Biochemist: The target is S-adenosylmethionine decarboxylase proenzyme from a Thermoprotei archaeon: MRVIRSVTEDIVEQDTVVGKHVYANMYGFDDPDLLRNEGKLKEVLLEAARLANMTVADVLSITRTDGVSVVVLVIESHLAIHTWVKERYATLDIYTCGIKSDPWKAFDHIIHKLKPKFYTVNYVDRSSQPTPSPGL

The starting nanobody is: QVQLVQSGGGLVQAGGSLRLSCAASVRISSILLMGWYRQAPGKQRELVADILHNGKISYADSGKGRFTISRDNAKNTVYLQMNRLKPEDTAVYYCHAIGNGPDFSSAWGQGTQVTVSS

The two are predicted to dock like this:
Amino acid sequence: MRVIRSVTEDIVEQDTVVGKHVYANMYGFDDPDLLRNEGKLKEVLLEAARLANMTVADVLSITRTDGVSVVVLVIESHLAIHTWVKERYATLDIYTCGIKSDPWKAFDHIIHKLKPKFYTVNYVDRSSQPTPSPGL
Amino acid sequence: QVQLVQSGGGLVQAGGSLRLSCAASVRISSILLMGWYRQAPGKQRELVADILHNGKISYADSGKGRFTISRDNAKNTVYLQMNRLKPEDTAVYYCHAIGNGPDFSSAWGQGTQVTVSS
């Protein structure tokens, strides 16, 4: 399911920051061991960043008692996942600031690799231009 | 594609040490993340330690304080020094790398058995 709340149809080409933020809730994971696998989750997010034309600067990850958290710092912004093993649930943030970076490619890769049964997804324009009027 | 060739491993008494090596077929500058995983029988493969392209090192809790990852850029090689080994460290150890280039790929080494006897 694609973004159903806020979508900017046009990209401003002038001297602006083109902020693109995809965030999602993922549900119904069949394999709870996946949600506690810090190494695998880090791998998936780093792959997603590269496929989406983002430049990775750093990564932080921790194993919590109730799940895993991974945050990838990219030059253009960040990706983050937080998992909750008991709930078979994860939250996902993909924020990038750049014309060539594509948060949807990162999202599609993460969904394909982690295979939640279903998800909700939203998109927010985070550009330096005022939102959300039609416009350049 | 990145090819990873491992060396080291074997049988050691509890309290002993081993050093694992992993040589990459590409320059380190082509690698985004490189590190070590292990898999004990009946368990999922788990991260042990890795090095990001910027040199940042991460360790899993199980080996923290006993294991040291290092990198020799001239040799395109990553090492895992394992000290004060315990029977719980018995596993197959795998080298892993994620590529940093247009051919986005990952690669695994062939695996090496580490067995720690009581």
């Amino acid at each position: 399911m694609r973004v159903i709340r806020s979508v900017t149809e046009d990209i401003v080409e002038q001297d602006t920051v083109v902020g693109k933020h995809v965030y999602a809730n993922m549900y119904g994971f069949d394999d709870p061991d996946l949600l506690r696998n810090e190494g695998k989750l880090k791998e998936v997010l780093l792959e997603a960043a590269r496929l989406a034309n983002m430049t990775v600067a750093d990564v932080l990850s921790i194993t919590r008692t109730d799940g895993v958290s991974v945050v990838v710092l990219v030059i253009e912004s960040h990706l983050a996942i937080h998992t909750w093993v008991k709930e078979r649930y994860a939250t996902l943030d993909i924020y990038t600031c750049g014309i060539k970076s594509d948060p949807w490619k990162a999202f599609d890769h993460i969904i394909h690799k982690l295979k939640p049964k279903f998800y909700t997804v939203n998109y927010v324009d985070r550009s330096s231009q005022p939102t959300p009027s039609p416009g350049l | 594609q990145v090819q990873l060739v491992q060396s080291g491993g074997g049988l050691v008494q509890a309290g002993g040490s081993l050093r694992l090596s992993c040589a990459a077929s590409v320059r380190i500058s082509s690698i985004l993340l490189m590190g070590w995983y292990r898999q004990a029988p009946g368990k999922q493969r788990e991260l042990v330690a890795d090095i990001l392209h910027n040199g940042k090192i991460s360790y899993a809790d199980s080996g923290k304080g006993r294991f040291t990852i290092s990198r020799d850029n001239a040799k395109n090689t990553v090492y895992l020094q394992m000290n004060r080994l315990k029977p719980e460290d018995t596993a197959v150890y795998y080298c892993h790398a994620i590529g940093n280039g247009p051919d986005f790929s990952s690669a695994w080494g062939q695996g090496t058995q580490v067995t720690v006897s009581s």

Structural biologist: Every structure here is computed, and every verdict on binding is inferred from those models rather than measured.

Biochemist: Numbering sequentially along each chain, what would you anticipate from L52Y, H53N, S58D and F104W in the binder?

Structural biologist: A large predicted decline, with no reliable docking. In the starting design, CDR2's Leu52 rests against target Asp58 and Val59, and its His53 hydrogen-bonds to the target's Val56 backbone. With all four changed together, no single mutation can be blamed.

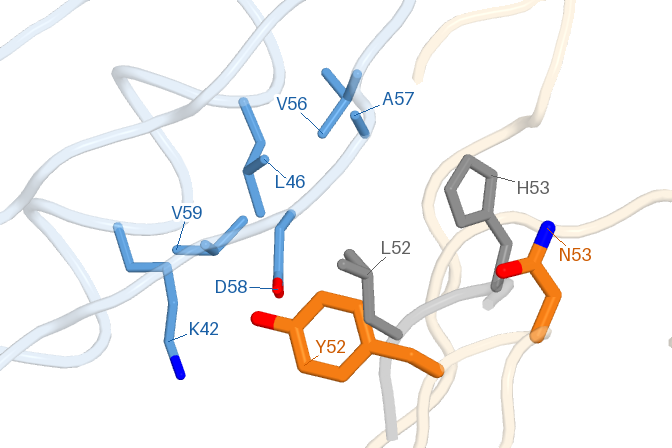
L52Y and H53N near target Val56, Asp58 and Val59, with old side chains gray, new ones orange and target residues blue. Only one of the repeated predictions is pictured each time, with dashes for its possible hydrogen bonds; only those that persist from model to model count as bonds in the text.

Biochemist: Does L52F alone make a stronger or weaker predicted binder?

Structural biologist: A much weaker one. Leucine's contacts with target Asp58 and Val59 give way to an uncertain placement. Phenylalanine is also hydrophobic, so the problem is probably fitting a larger, rigid ring against that strand.

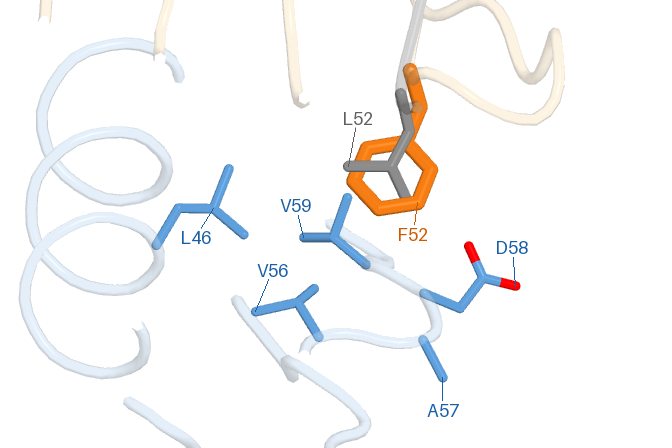
L52F beside target Asp58 and Val59.

Biochemist: Is modelled binding worse or better with L33F, D50F, L52F and F104H?

Structural biologist: Far worse, with no convincing complex. L52F could account for that alone, though the variant also removes binder Asp50's salt bridge to target Lys42.

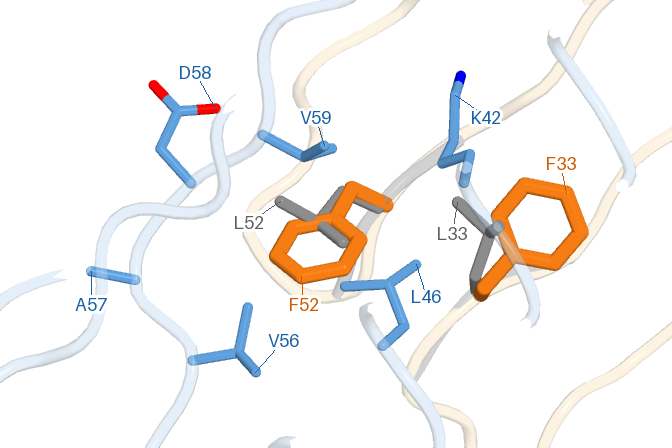
L52F and L33F overlaid on the earlier pose, near target Leu46 and Val59.

Biochemist: What would you expect from F104E?

Structural biologist: Essentially no predicted change, so we keep the starting design. Phe104 in CDR3 only grazes target Arg50, while the glutamate lies against target Leu51. The ring seems to contribute little.

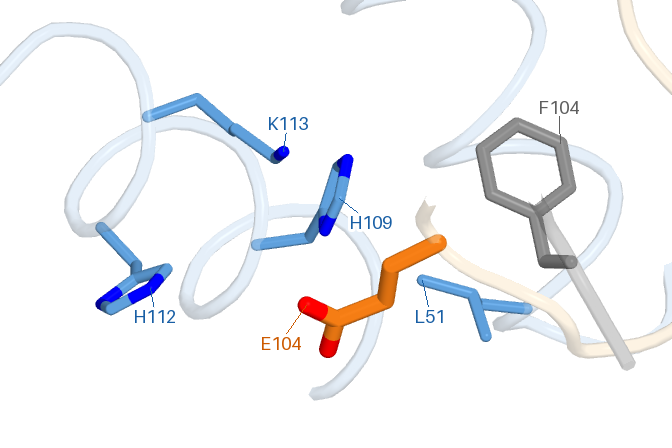
F104E near target Leu51, with the old binder laid onto the new pose.

Biochemist: Is the S58R variant predicted to be stronger or weaker?

Structural biologist: Much weaker, without a dependable binding mode. CDR2's Ser58 sits just within reach of target Lys42, so arginine may crowd that spot and repel the lysine.

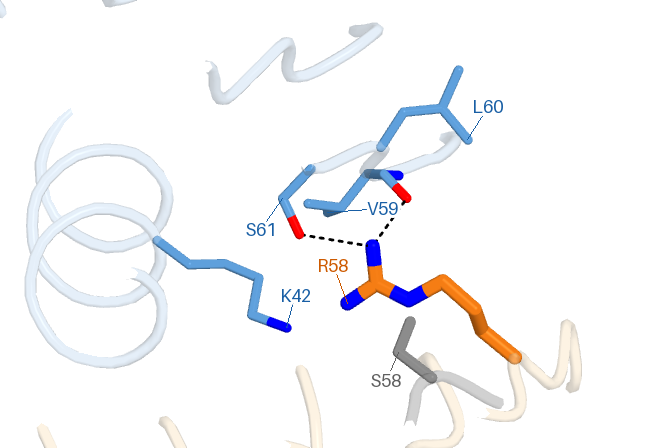
S58R near target Lys42 and Val59.

Biochemist: Do L33M, D50W, H96K and F104W worsen or improve modelled binding?

Structural biologist: They worsen it greatly, and the docking becomes uncertain. Tryptophan cannot replace binder Asp50's charge pairing with target Lys42, a plausible cost. But binder Leu33 on target Leu46 and binder His96 on target Glu43 change too.

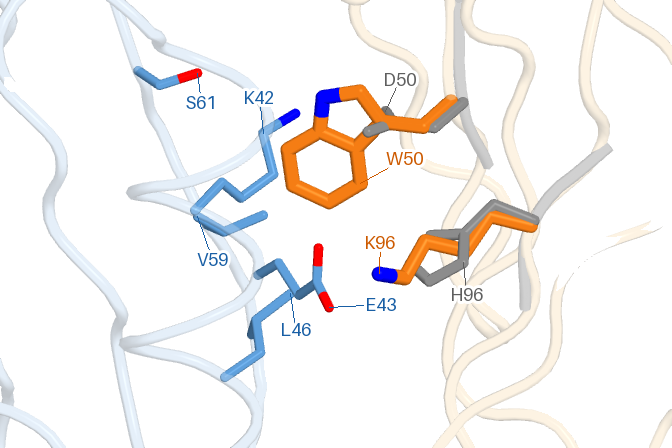
H96K and D50W overlaid on the earlier pose, near target Lys42 and Glu43.

Biochemist: What would you anticipate from L32E, L52Y, F104Y and S106Q?

Structural biologist: A steep predicted decline, with no credible placement. CDR1's Leu32 covers target Leu46 and Val56, a greasy patch likely to suit glutamate poorly. Another ring at binder position 52 is also suspect.

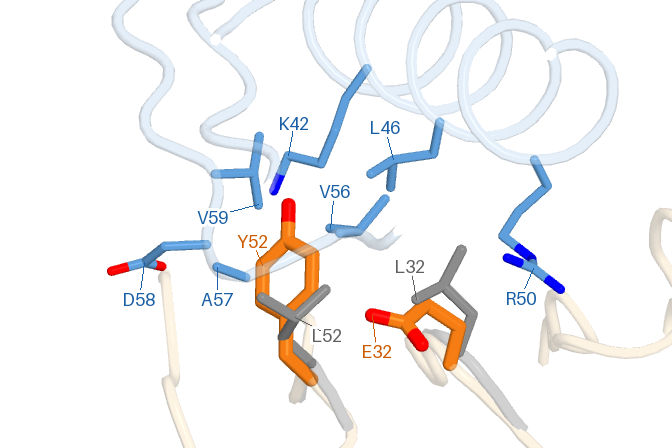
L52Y and L32E overlaid on the earlier pose, near target Leu46, Val56 and Val59.

Biochemist: Do G99P, N100Q, F104E and S106P give a stronger or weaker predicted binder?

Structural biologist: A stronger one, which becomes the working design. In CDR3, Gly99 has no steady contact, whereas Pro99 nestles against target Arg50. Both Pro99 and Glu104 make backbone hydrogen bonds with that arginine, although Gln100 gives up Asn100's bond to it. Pro106 leans on target Glu47, which serine only brushes.

Elsewhere, binder His96 gains a hydrogen bond to target Glu43 and binder Leu52 reaches target Leu46, while framework Gln44 leaves target Asp33. The prolines may stiffen the loop helpfully, but the credit belongs to the set.

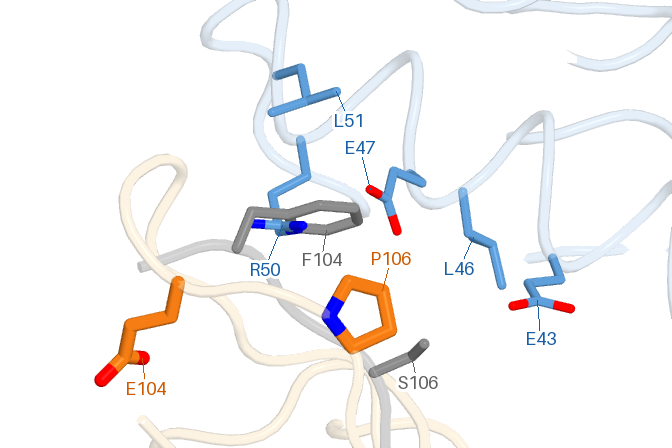
S106P and F104E near target Glu47, Arg50 and Leu51.

Biochemist: Is modelled binding worse or better with G101D?

Structural biologist: Better, and we carry it forward. Aspartate keeps glycine's backbone hydrogen bond with target Arg50, and binder Pro102 replaces Pro99 in packing against that arginine. Nearby negative charge or a less floppy loop may help, though no new salt bridge appears.

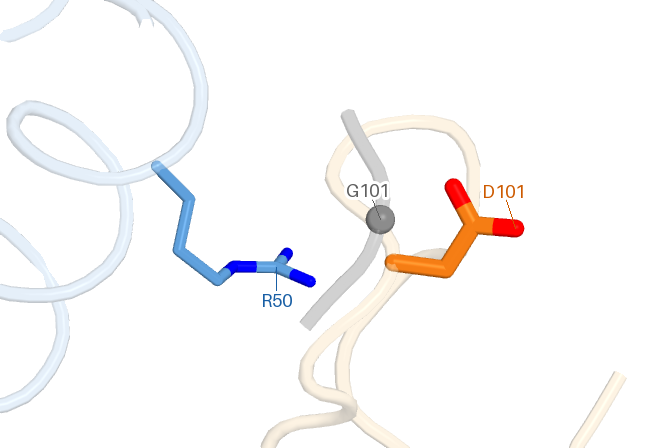
G101D beside target Arg50.

Biochemist: What would you expect from L32G, H53R, I98R and D101S?

Structural biologist: A large predicted decline, with no settled complex. Binder Leu32 and Ile98 both contact target Leu46 and Arg50 in the working design. Glycine strips away packing surface, and arginine at 98 brings like charges together. Either could hurt, as could the other mutations.

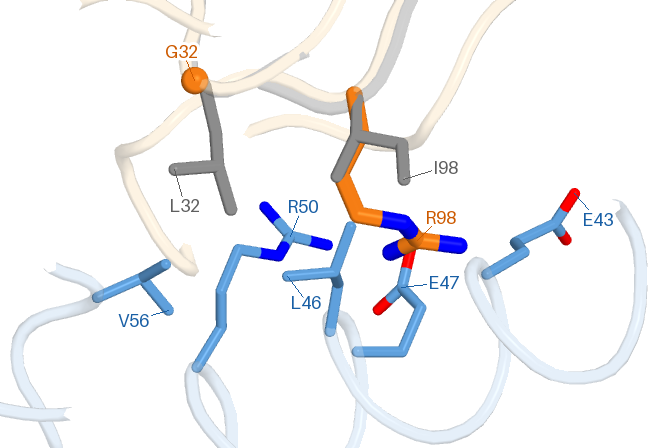
I98R and L32G overlaid on the earlier pose, near target Leu46 and Arg50.

Biochemist: Is the L33W variant a stronger or weaker predicted binder?

Structural biologist: Stronger, so it becomes the working design. Like leucine, this CDR1 tryptophan sits on target Leu46, perhaps covering it more fully. Framework Tyr37 switches its hydrogen bond from the target's Gly39 backbone to Glu43. Binder Pro99 packs against target Arg50 again, while binder Ile98 leaves target Glu43.

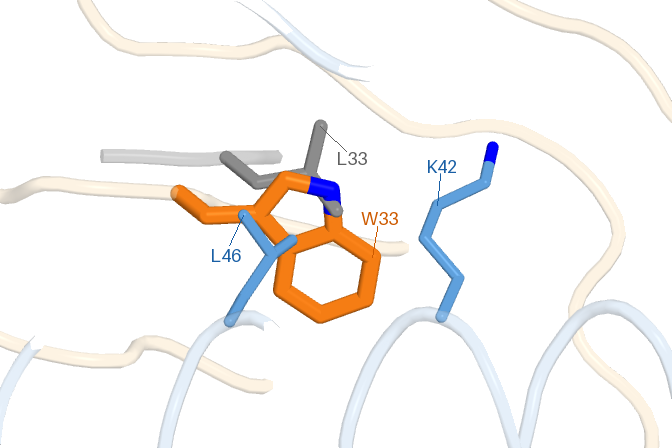
L33W near target Lys42 and Leu46.

Biochemist: Is modelled binding worse or better with D50N, L52G, H96S and P106L?

Structural biologist: Far worse, with no trustworthy docking. Binder Asp50 loses the charge that pairs with target Lys42, Leu52 loses its side chain, and His96, bonded to target Glu43, is shortened. Their separate costs are unknown.

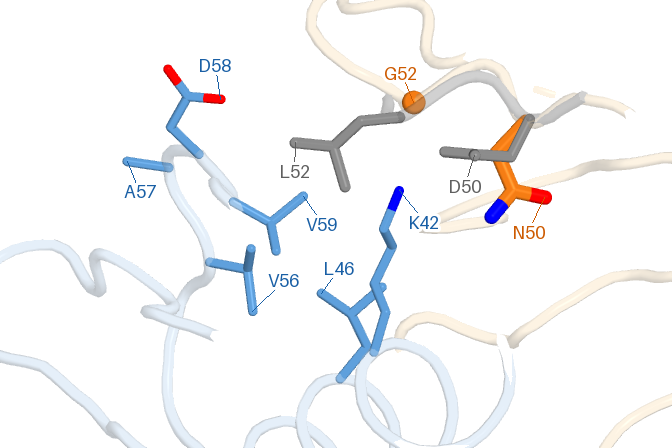
L52G and D50N overlaid on the earlier pose, near target Lys42, Asp58 and Val59.

Biochemist: What would you anticipate from I98S?

Structural biologist: A predicted decline. Isoleucine packs against target Arg50, whereas serine hydrogen-bonds to target Glu47 and Arg50. Meanwhile, binder His96 loses its bond to target Glu43, and binder Pro102 slips off the arginine. The new polar contacts apparently cannot repay the lost packing and loop support.

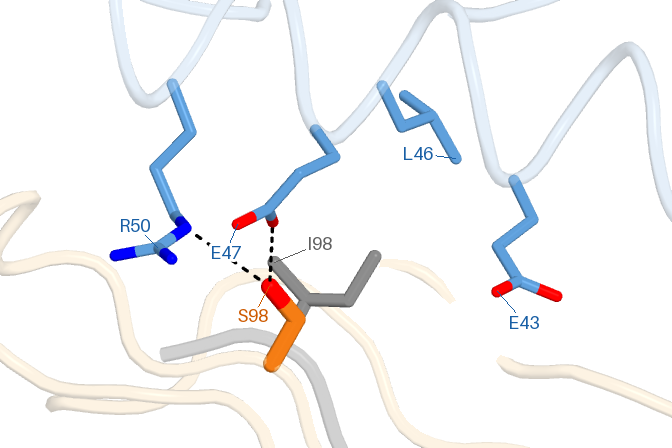
I98S near target Glu43, Glu47 and Arg50.

Biochemist: Do L32Y, K56E, D101E and D103I make a stronger or weaker predicted binder?

Structural biologist: A much weaker one, with no clear placement. CDR2's Lys56 forms a salt bridge with target Asp58 and a hydrogen bond to the target's Val59 backbone. Reversing its charge probably causes repulsion, though the accompanying mutations may contribute.

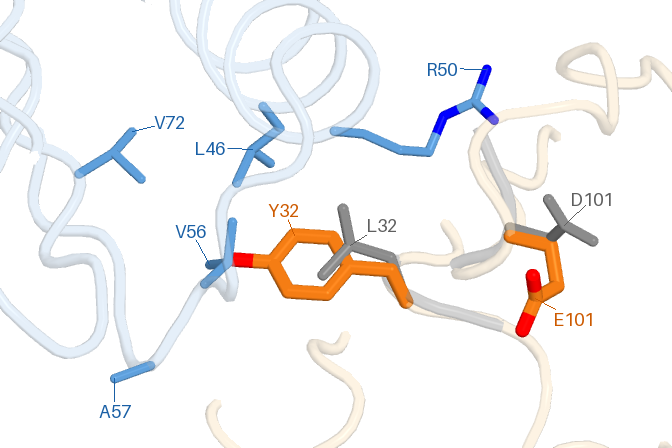
L32Y and D101E overlaid on the earlier pose, near target Arg50 and Val56.

Biochemist: Is modelled binding worse or better with L52W?

Structural biologist: Far worse. Leucine's fit against target Asp58 and Val59 is lost, and no reliable complex emerges. As with phenylalanine, the ring seems too bulky here.

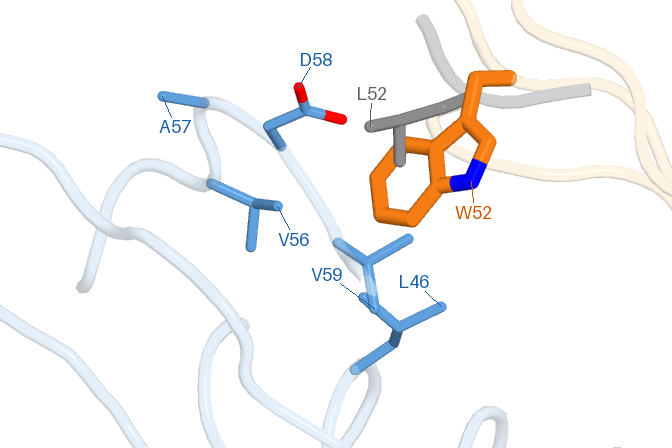
L52W beside target Asp58 and Val59.

Biochemist: What would you expect from W33Y?

Structural biologist: Essentially no predicted change, so tryptophan stays. Either ring rests on target Leu46. Framework Tyr37 loses its hydrogen bond to target Glu43, while framework Gln44 gains one to target Asn37.

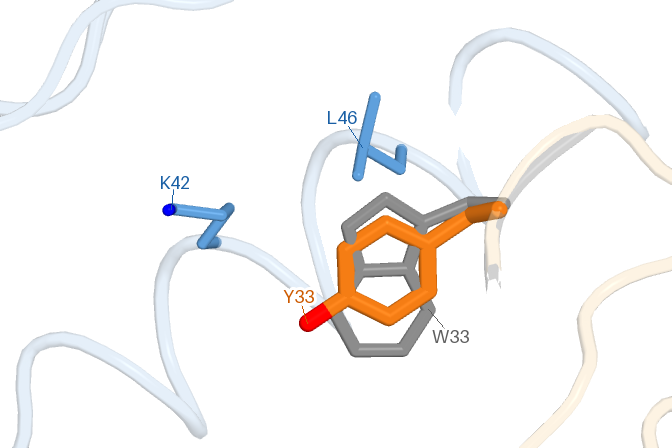
W33Y near target Lys42 and Leu46.

Biochemist: Do I98R, Q100D, E104Q and P106M give a stronger or weaker predicted binder?

Structural biologist: Much weaker, without a convincing docking. All four alter CDR3 around target Arg50. Replacing binder Ile98's packing with a positive charge is again a suspect, but is never tested alone.

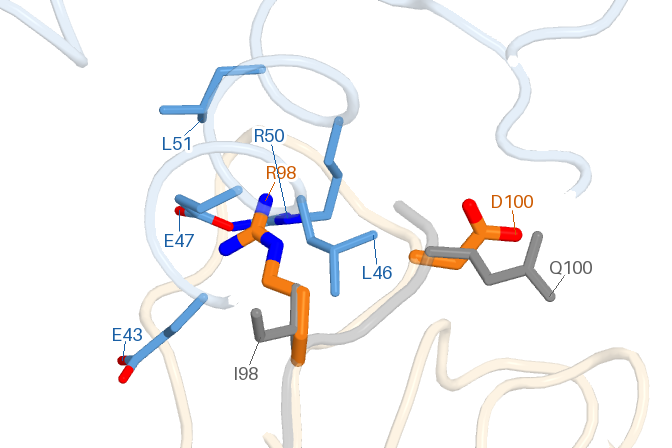
I98R and Q100D overlaid on the earlier pose, near target Glu47 and Arg50.

Biochemist: Which design comes out best overall?

Structural biologist: The one carrying L33W, G99P, N100Q, G101D, F104E and S106P. It is predicted to bind far better than the start, with a confidently modelled interface.

Its sequence is: QVQLVQSGGGLVQAGGSLRLSCAASVRISSILWMGWYRQAPGKQRELVADILHNGKISYADSGKGRFTISRDNAKNTVYLQMNRLKPEDTAVYYCHAIPQDPDESPAWGQGTQVTVSS

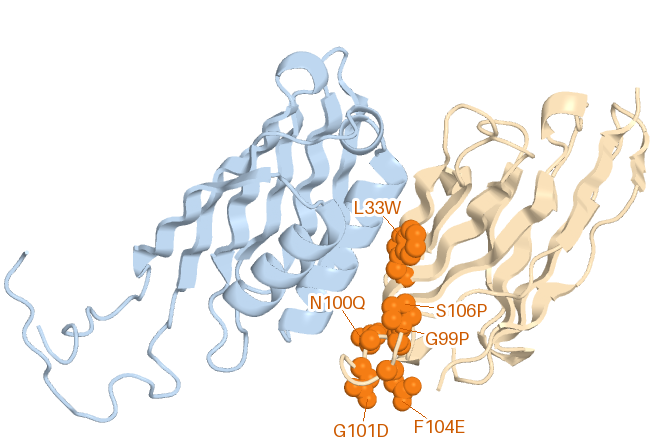
The whole final complex, with the target pale blue, the binder pale orange and side chains that differ from the start as orange spheres.

Biochemist: So what does this target want from a binder?

Structural biologist: Along the target's helix, the predictions favor tryptophan or tyrosine at binder position 33, over target Leu46. Target Arg50 is best surrounded by hydrophobic packing from binder Leu32, Ile98, Pro99 and Pro102, with backbone hydrogen bonds involving Pro99, Asp101 and Glu104.

Against the target's strand, they favor leucine at binder position 52, with binder His53 and Asn54 bonding to the target backbone. The best model also pairs binder Asp50 with target Lys42, binder Lys56 with target Asp58, and binder Tyr37 and His96 with target Glu43, though none of those binder residues is mutated alone.

In the binder, the predictions argue against bulky rings at 52, arginine at 58, and trading Ile98's packing for serine's hydrogen bonds.